The target is a response regulatory domain-containing protein from Hyphomicrobiales.

Target sequence: MIARRVLILEDSLIIAMEAEEILHEIGVDTVEIASNLEQAIAAINADRYDFALLDVNLGEAMSFGFARLLMERGIPFGFVSGYSNTQDFPPDMQDVPLLVKPFDEMAMQHFLGKLFDDK

Starting binder sequence: MTAEQRRFLSDLEAVVRFRRDRIASFAGEGTGPGLREARRLSRRLRIAIERAAYAFAEIVERHAREAALQ

The two are predicted to dock like this:
């Protein structure tokens, strides 16, 4: 209900579809899937997003550069990763909420709580 | 098989395994609510597999078209 339009940047179509299904069940209206950085950039230039999910490893590229663009635009975001360790993340991104794969509805809800937590 | 196709199937296997483990956990409770949840999750897994099958077929067809153009 709070989030109406969400961007997923994820090169694994299966993982992106899994996240999309869970987000729709939580009440997100529109989920856009970008499989690469070019698509993700085009998406945020074309529409407004309430938040984004960014897979850290897009195969031949990492999503940190795009994350910095989201920071500049004031778009909330969190990372998706197969690892819970953020030691190799840029220092200013080590506190960004992380969703570890594989995830379910409970994991997504906890992640979103952290993303929008004003504590 | 292409790297993209191999990656898709590997990711699909992992998702299916994770969901099946959750289904088994709820069914193993042996309670009415547990069995209902297991049934709900089973239906959703079937739908997810159907979506994945169509998505995979699209990838395979695209790669076949690309190979034919080379």
């Amino acid at each position: 209900m709070i989030a109406r339009r969400v961007l997923i940047l994820e090169d694994s179509l299966i993982i992106a579809m899994e996240a999309e299904e869970i987000l729709h069940e939580i009440g997100v209206d529109t989920v856009e899937i970008a499989s690469n950085l070019e698509q993700a950039i085009a998406a945020i230039n074309a529409d407004r997003y309430d938040f984004a999910l960014l897979d850290v490893n897009l195969g031949e590229a990492m999503s940190f550069g795009f994350a910095r663009l989201l920071m500049e635009r004031g778009i909330p975001f969190g990372f998706v990763s197969g690892y819970s360790n953020t030691q190799d993340f840029p220092p200013d991104m080590q506190d960004v909420p992380l969703l570890v794969k594989p995830f379910d509805e409970m994991a997504m809800q906890h992640f979103l709580g952290k993303l929008f937590d004003d504590k | 098989m292409t790297a993209e196709q191999r990656r898709f199937l590997s990711d699909l296997e992992a998702v299916v395994r994770f969901r099946r483990d959750r289904i088994a956990s709820f069914a193993g409770e042996g309670t009415g609510p547990g069995l209902r949840e297991a049934r709900r999750l089973s239906r959703r897994l079937r739908i997810a597999i159907e979506r994945a099958a169509y998505a995979f077929a699209e990838i395979v067809e695209r790669h076949a078209r690309e190979a034919a153009l080379q």

All structures and binding effects described here are computed, so however plausible they look, none has been measured.

Q: What happens with A to P at binder position 3 and A to F at position 52? A3 has no lasting contact with the target, while A52, on the second helix, just grazes target I14 and M17.

A: The variant ranks far higher than the start and becomes the running best. P3 stays out of contact, but F52 rests against I14 and M17, and binder R51 gains a salt bridge to target E21. Covering that hydrophobic patch probably explains the gain, though the substitutions are not tested separately.

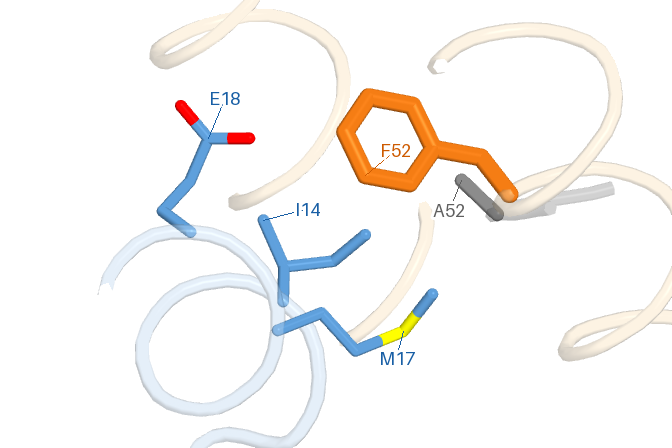
A to F at position 52 beside target I14, M17 and E18, with the old side chain gray, the new one orange and target residues blue. Throughout, dashed lines are the polar contacts of just the one model drawn; the text goes by what most predictions agree on, which may be fewer bonds.

Q: How about R to K at position 7 and R to Y at position 51? Binder R7 pairs with target D11 and lies against S12. Binder R51 touches target M17 and forms salt bridges with E20 and E21.

A: Together they are predicted to be very harmful, and no reliable binding pose emerges. Lysine has less reach than arginine and tyrosine has no charge, so either could disrupt the charge pairing.

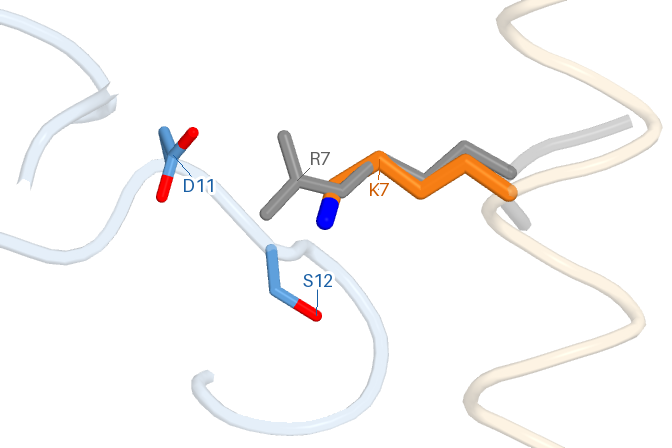
R to K at position 7, with target D11 and S12.

Q: What about D to Y at position 11 and R to W at position 51? Binder D11 hydrogen-bonds to target S12 and sits against I14, while binder R51 meets target M17, E20 and E21.

A: This variant ranks far lower, and its placement on the target is uncertain. Bulky rings may be poor replacements for these polar contacts, but either substitution could be responsible.

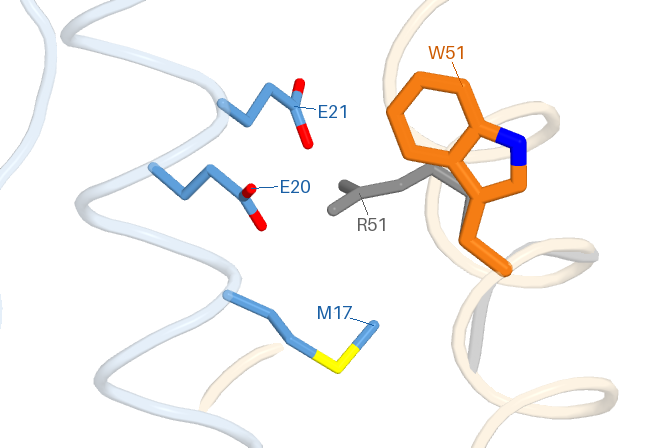
R to W at position 51, overlaid on the earlier pose near target M17, E20 and E21.

Q: What does R to K at position 44 do alone? Binder R44 forms salt bridges with target E21 and E105 and leans on E25.

A: It is predicted to be harmless, with no real gain, so the running best keeps R44. The lysine pairs with E25 instead, suggesting that this acidic area does not require one particular arrangement.

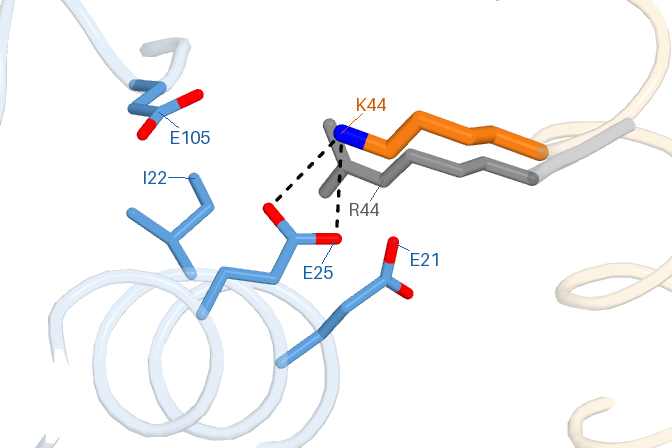
R to K at position 44, with target E21, I22, E25 and E105.

Q: What comes of E to A at position 13, A to T at position 14 and I to L at position 49? None of the original binder residues contacts the target consistently.

A: The set is predicted to stabilize the complex, and all three enter the running best. Only T14 reaches the target, at P102, while binder R7 now sits near the like-charged target K101. The added loop contact is a plausible benefit. Alanine and leucine also favor helices, so the credit may be shared.

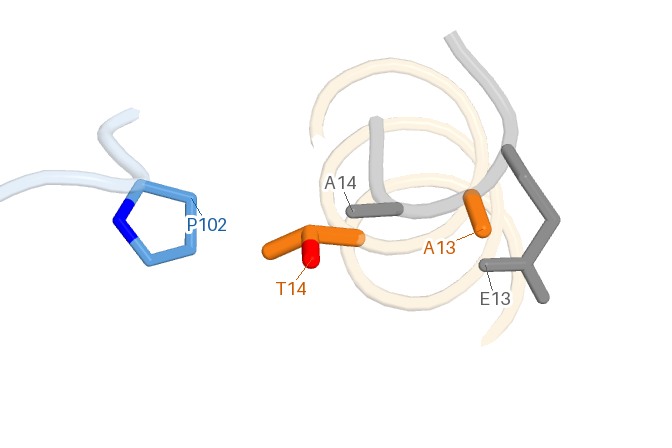
A to T at position 14 and E to A at position 13, with target P102.

Q: How do F to L at position 18 and I to E at position 59 fare? Binder F18 lies across target P102, F103 and D104, and binder I59 brushes target L13.

A: They are predicted to destabilize the complex greatly, leaving no dependable pose. Leucine may cover the loop less well than a flat ring, and glutamate may be unwelcome beside the hydrophobic L13.

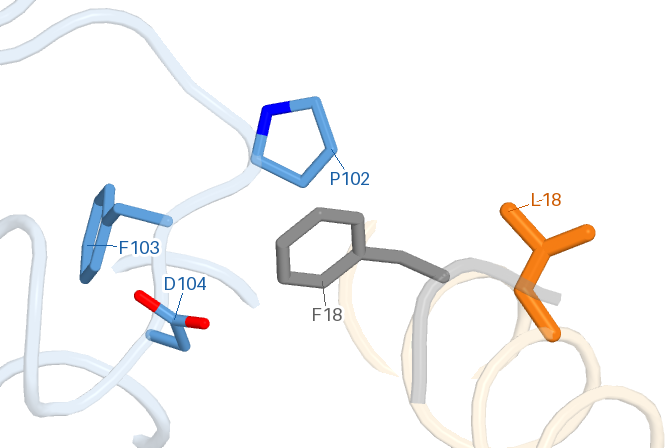
F to L at position 18, overlaid on the earlier pose with target P102, F103 and D104.

Q: What if a variant combines P to A at position 3, S to A at position 10 and A to F at position 48? Binder P3 and S10 make no regular target contact, and A48 only skims target E21.

A: It ranks far lower and cannot be placed with confidence. One possibility is that position 48 has too little room for a ring, although the other substitutions cannot be excluded.

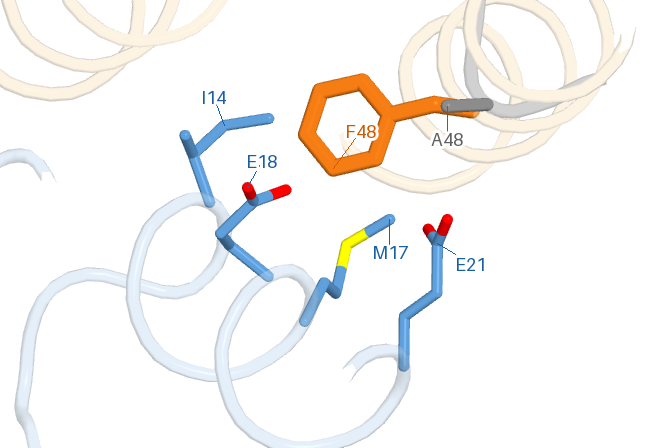
A to F at position 48, with target I14, M17, E18 and E21.

Q: What follows from F to H at position 18 and R to N at position 44? Binder F18 covers target P102, F103 and D104, while binder R44 reaches target E21, E25 and E105.

A: The pair is predicted to be very harmful. H18 keeps P102 and hydrogen-bonds to D104 but loses F103. N44 drops the salt bridges and hardly reaches E25. The new hydrogen bond apparently cannot repay the combined losses.

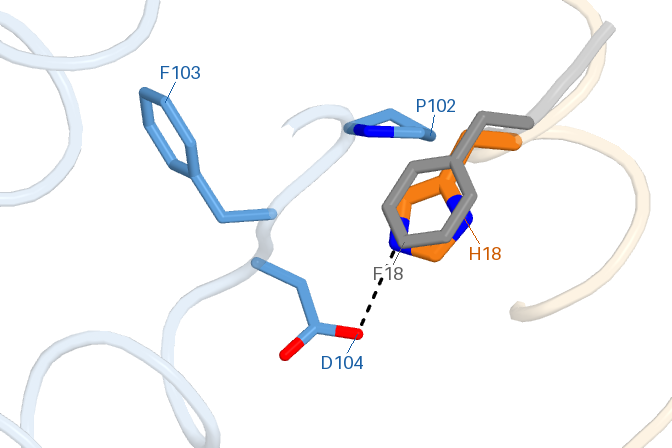
F to H at position 18, with target P102, F103 and D104.

Q: How about R to K at position 7, D to E at position 11 and R to P at position 44? Binder R7 contacts target D11 and S12, close to K101. The binder's own D11 meets target S12 and I14, and its R44 meets target E21, E25 and E105.

A: The result ranks far lower, and the binder adopts a different pose. K7 has no stable contact, E11 lies against target L13, and P44 touches target E21. Proline may distort the second helix, and keeping the charges at 7 and 11 need not preserve their geometry.

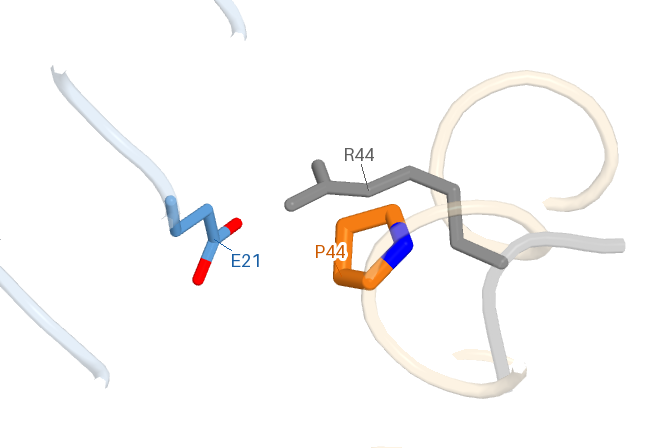
R to P at position 44 near target E21, with the old binder overlaid on the new pose.

Q: Where do D to F at position 11 and R to N at position 44 lead? Binder D11 supplies the hydrogen bond to target S12 and touches I14. Binder R44 faces target E21, E25 and E105.

A: Strong destabilization is predicted, with no trustworthy pose. Phenylalanine cannot make that hydrogen bond. Each variant replacing binder D11 has fared badly, which hints that aspartate matters, though each also carries other substitutions.

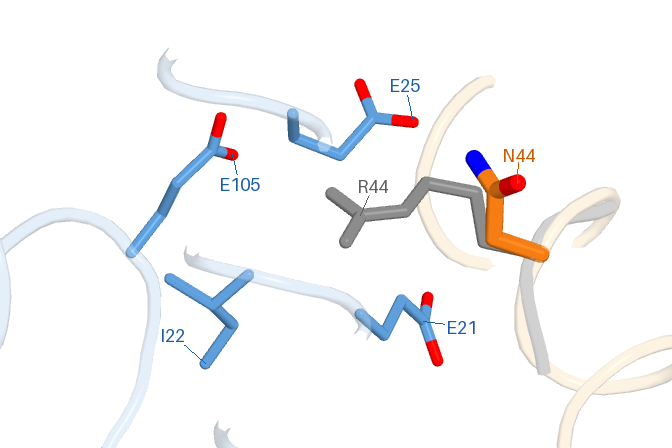
R to N at position 44, overlaid on the earlier pose with target E21, I22, E25 and E105.

Q: What does F to R at position 52 do by itself? Binder F52 rests on target I14 and M17.

A: It is predicted to be helpful and joins the running best. R52 keeps both hydrophobic partners and adds salt bridges to target E18 and E21. Elsewhere, binder R44 lets go of target E21, binder R51 leaves target M17, and binder R7 is no longer near target K101. Arginine seems to suit this mixed surface, laying its carbon stalk over the hydrophobic patch while its charged tip reaches the acids.

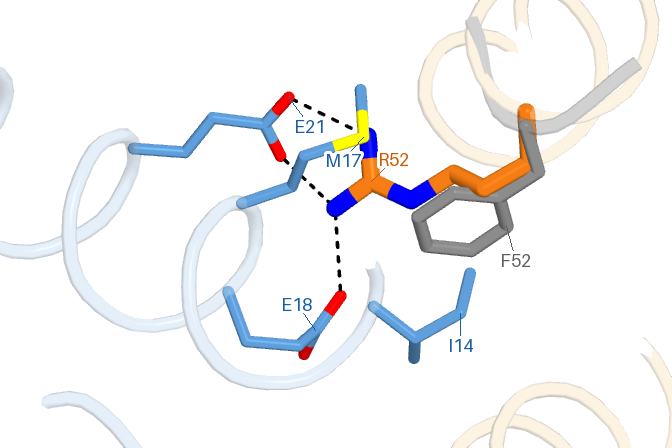
F to R at position 52, with target I14, M17, E18 and E21.

Q: What about R to A at position 52 and I to L at position 59? Binder R52 spans target I14, M17, E18 and E21, while binder I59 lightly touches target L13.

A: This ranks far lower than the running best. A52 scarcely reaches I14 and M17, L59 has no lasting contact, and binder R51 loses target E21. Binder R22 and R44 gain salt bridges to target E105, and R44 also to E21, but these apparently cannot offset the loss of the long side chain.

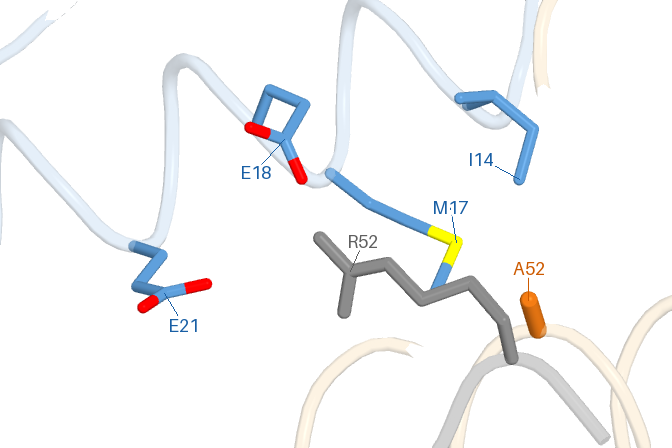
R to A at position 52, with target I14, M17, E18 and E21.

Q: And R to Y at position 52 with Y to V at position 54? Binder R52 covers target I14 and M17 and pairs with E18 and E21. Binder Y54 has no consistent target partner.

A: The variant ranks lower. Y52 lies against I14, M17 and E18 and hydrogen-bonds to E18, while V54 stays out of contact. Binder R44 regains target E21 and E105, and binder R51 regains target M17. A neutral hydroxyl probably serves the acids less well than arginine, though valine's low helix preference may also contribute.

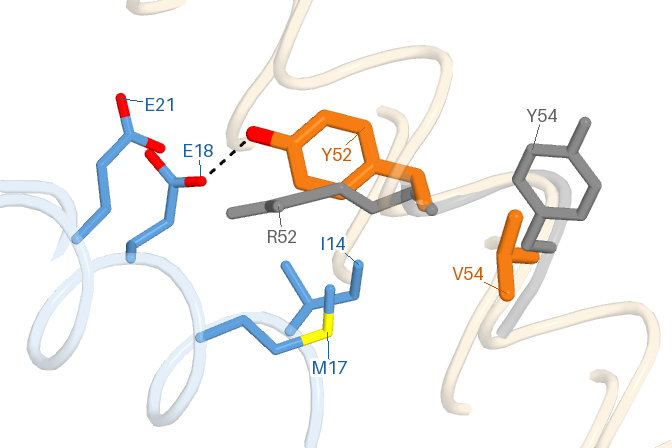
R to Y at position 52 and Y to V at position 54, with target I14, M17, E18 and E21.

Q: What happens with L to F at position 12 and R to E at position 22? Binder L12 nestles against target I14, and binder R22 forms a salt bridge with target D104.

A: The combination is predicted to be very harmful, and its pose is unresolved. Glutamate would be expected to repel D104, and the larger ring might crowd I14.

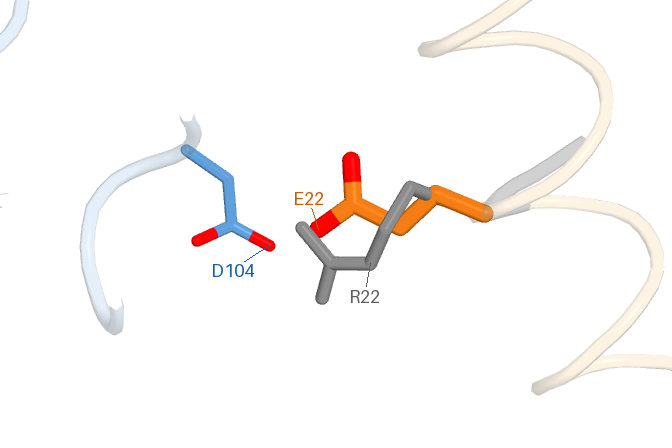
R to E at position 22, with target D104.

Q: How do L to R at position 35 and R to L at position 44 compare with the running best? Binder L35 makes no persistent target contact, while R44 now lies against target E25 and pairs with its charge.

A: The variant ranks about the same, and neither substitution is kept. R35 finds no partner and L44 just grazes E25. The salt bridge at 44 therefore looks dispensable, at least with R52 present.

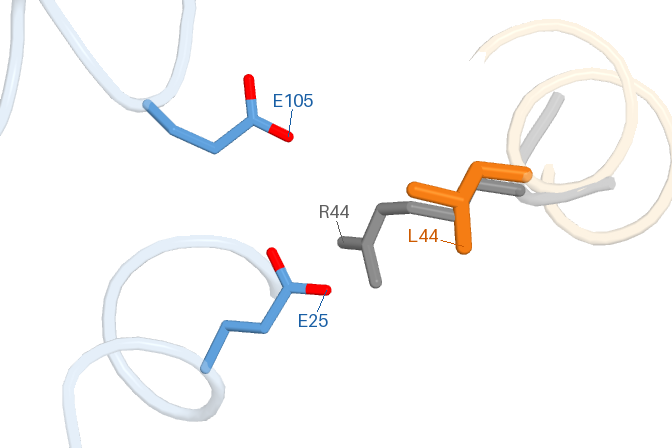
R to L at position 44, with target E25 and E105.

Q: What does R to F at position 22 do alone? Binder R22 pairs with target D104.

A: It is predicted to destabilize the complex severely, and no convincing pose is found. This lone substitution points directly to R22, most likely because a neutral ring cannot replace its salt bridge.

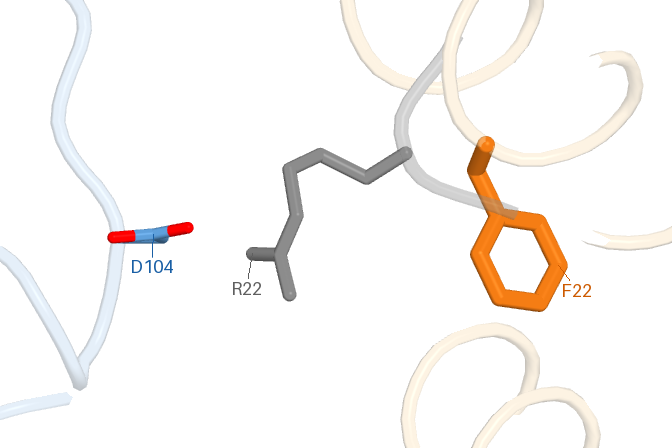
R to F at position 22, overlaid on the earlier pose beside target D104.

The best design overall ranks far higher than the start and has a confidently predicted interface. It carries A to P at position 3, E to A at 13, A to T at 14, I to L at 49 and A to R at 52.

Final binder sequence: MTPEQRRFLSDLATVVRFRRDRIASFAGEGTGPGLREARRLSRRLRIALERRAYAFAEIVERHAREAALQ

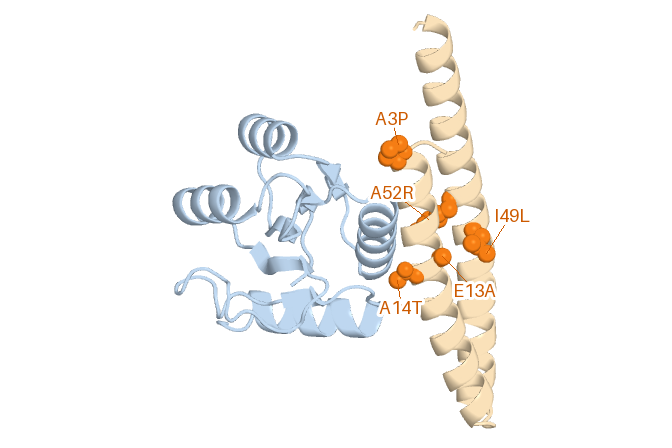
The whole final complex, with the target pale blue, the binder pale orange and side chains that differ from the start as orange spheres.

The predictions favor a binder that covers the target's hydrophobic patches and meets the neighboring acids with arginines. Binder position 52 shows this best: arginine, reaching target I14, M17, E18 and E21, outranks phenylalanine. Binder R22, paired with target D104, is the other choice supported by a lone substitution.

Combined substitutions suggest, less firmly, keeping binder F18 on the target's P102 to D104 loop, binder D11 at target S12, binder R7 at target D11 and binder R51 at target E21. In the modelled complex, the binder's hydrophobic F8, L12 and V15 also gather around target I14, while its R19 and R40 pair with target E18 and E25, respectively.

Binder position 44 is more forgiving, accepting lysine or leucine, although the variants containing asparagine or proline there rank far lower. The predictions argue against removing the positive charge at 22 or shrinking 52 to alanine and, more tentatively, against placing bulky rings at 11, 12, 48 or 51.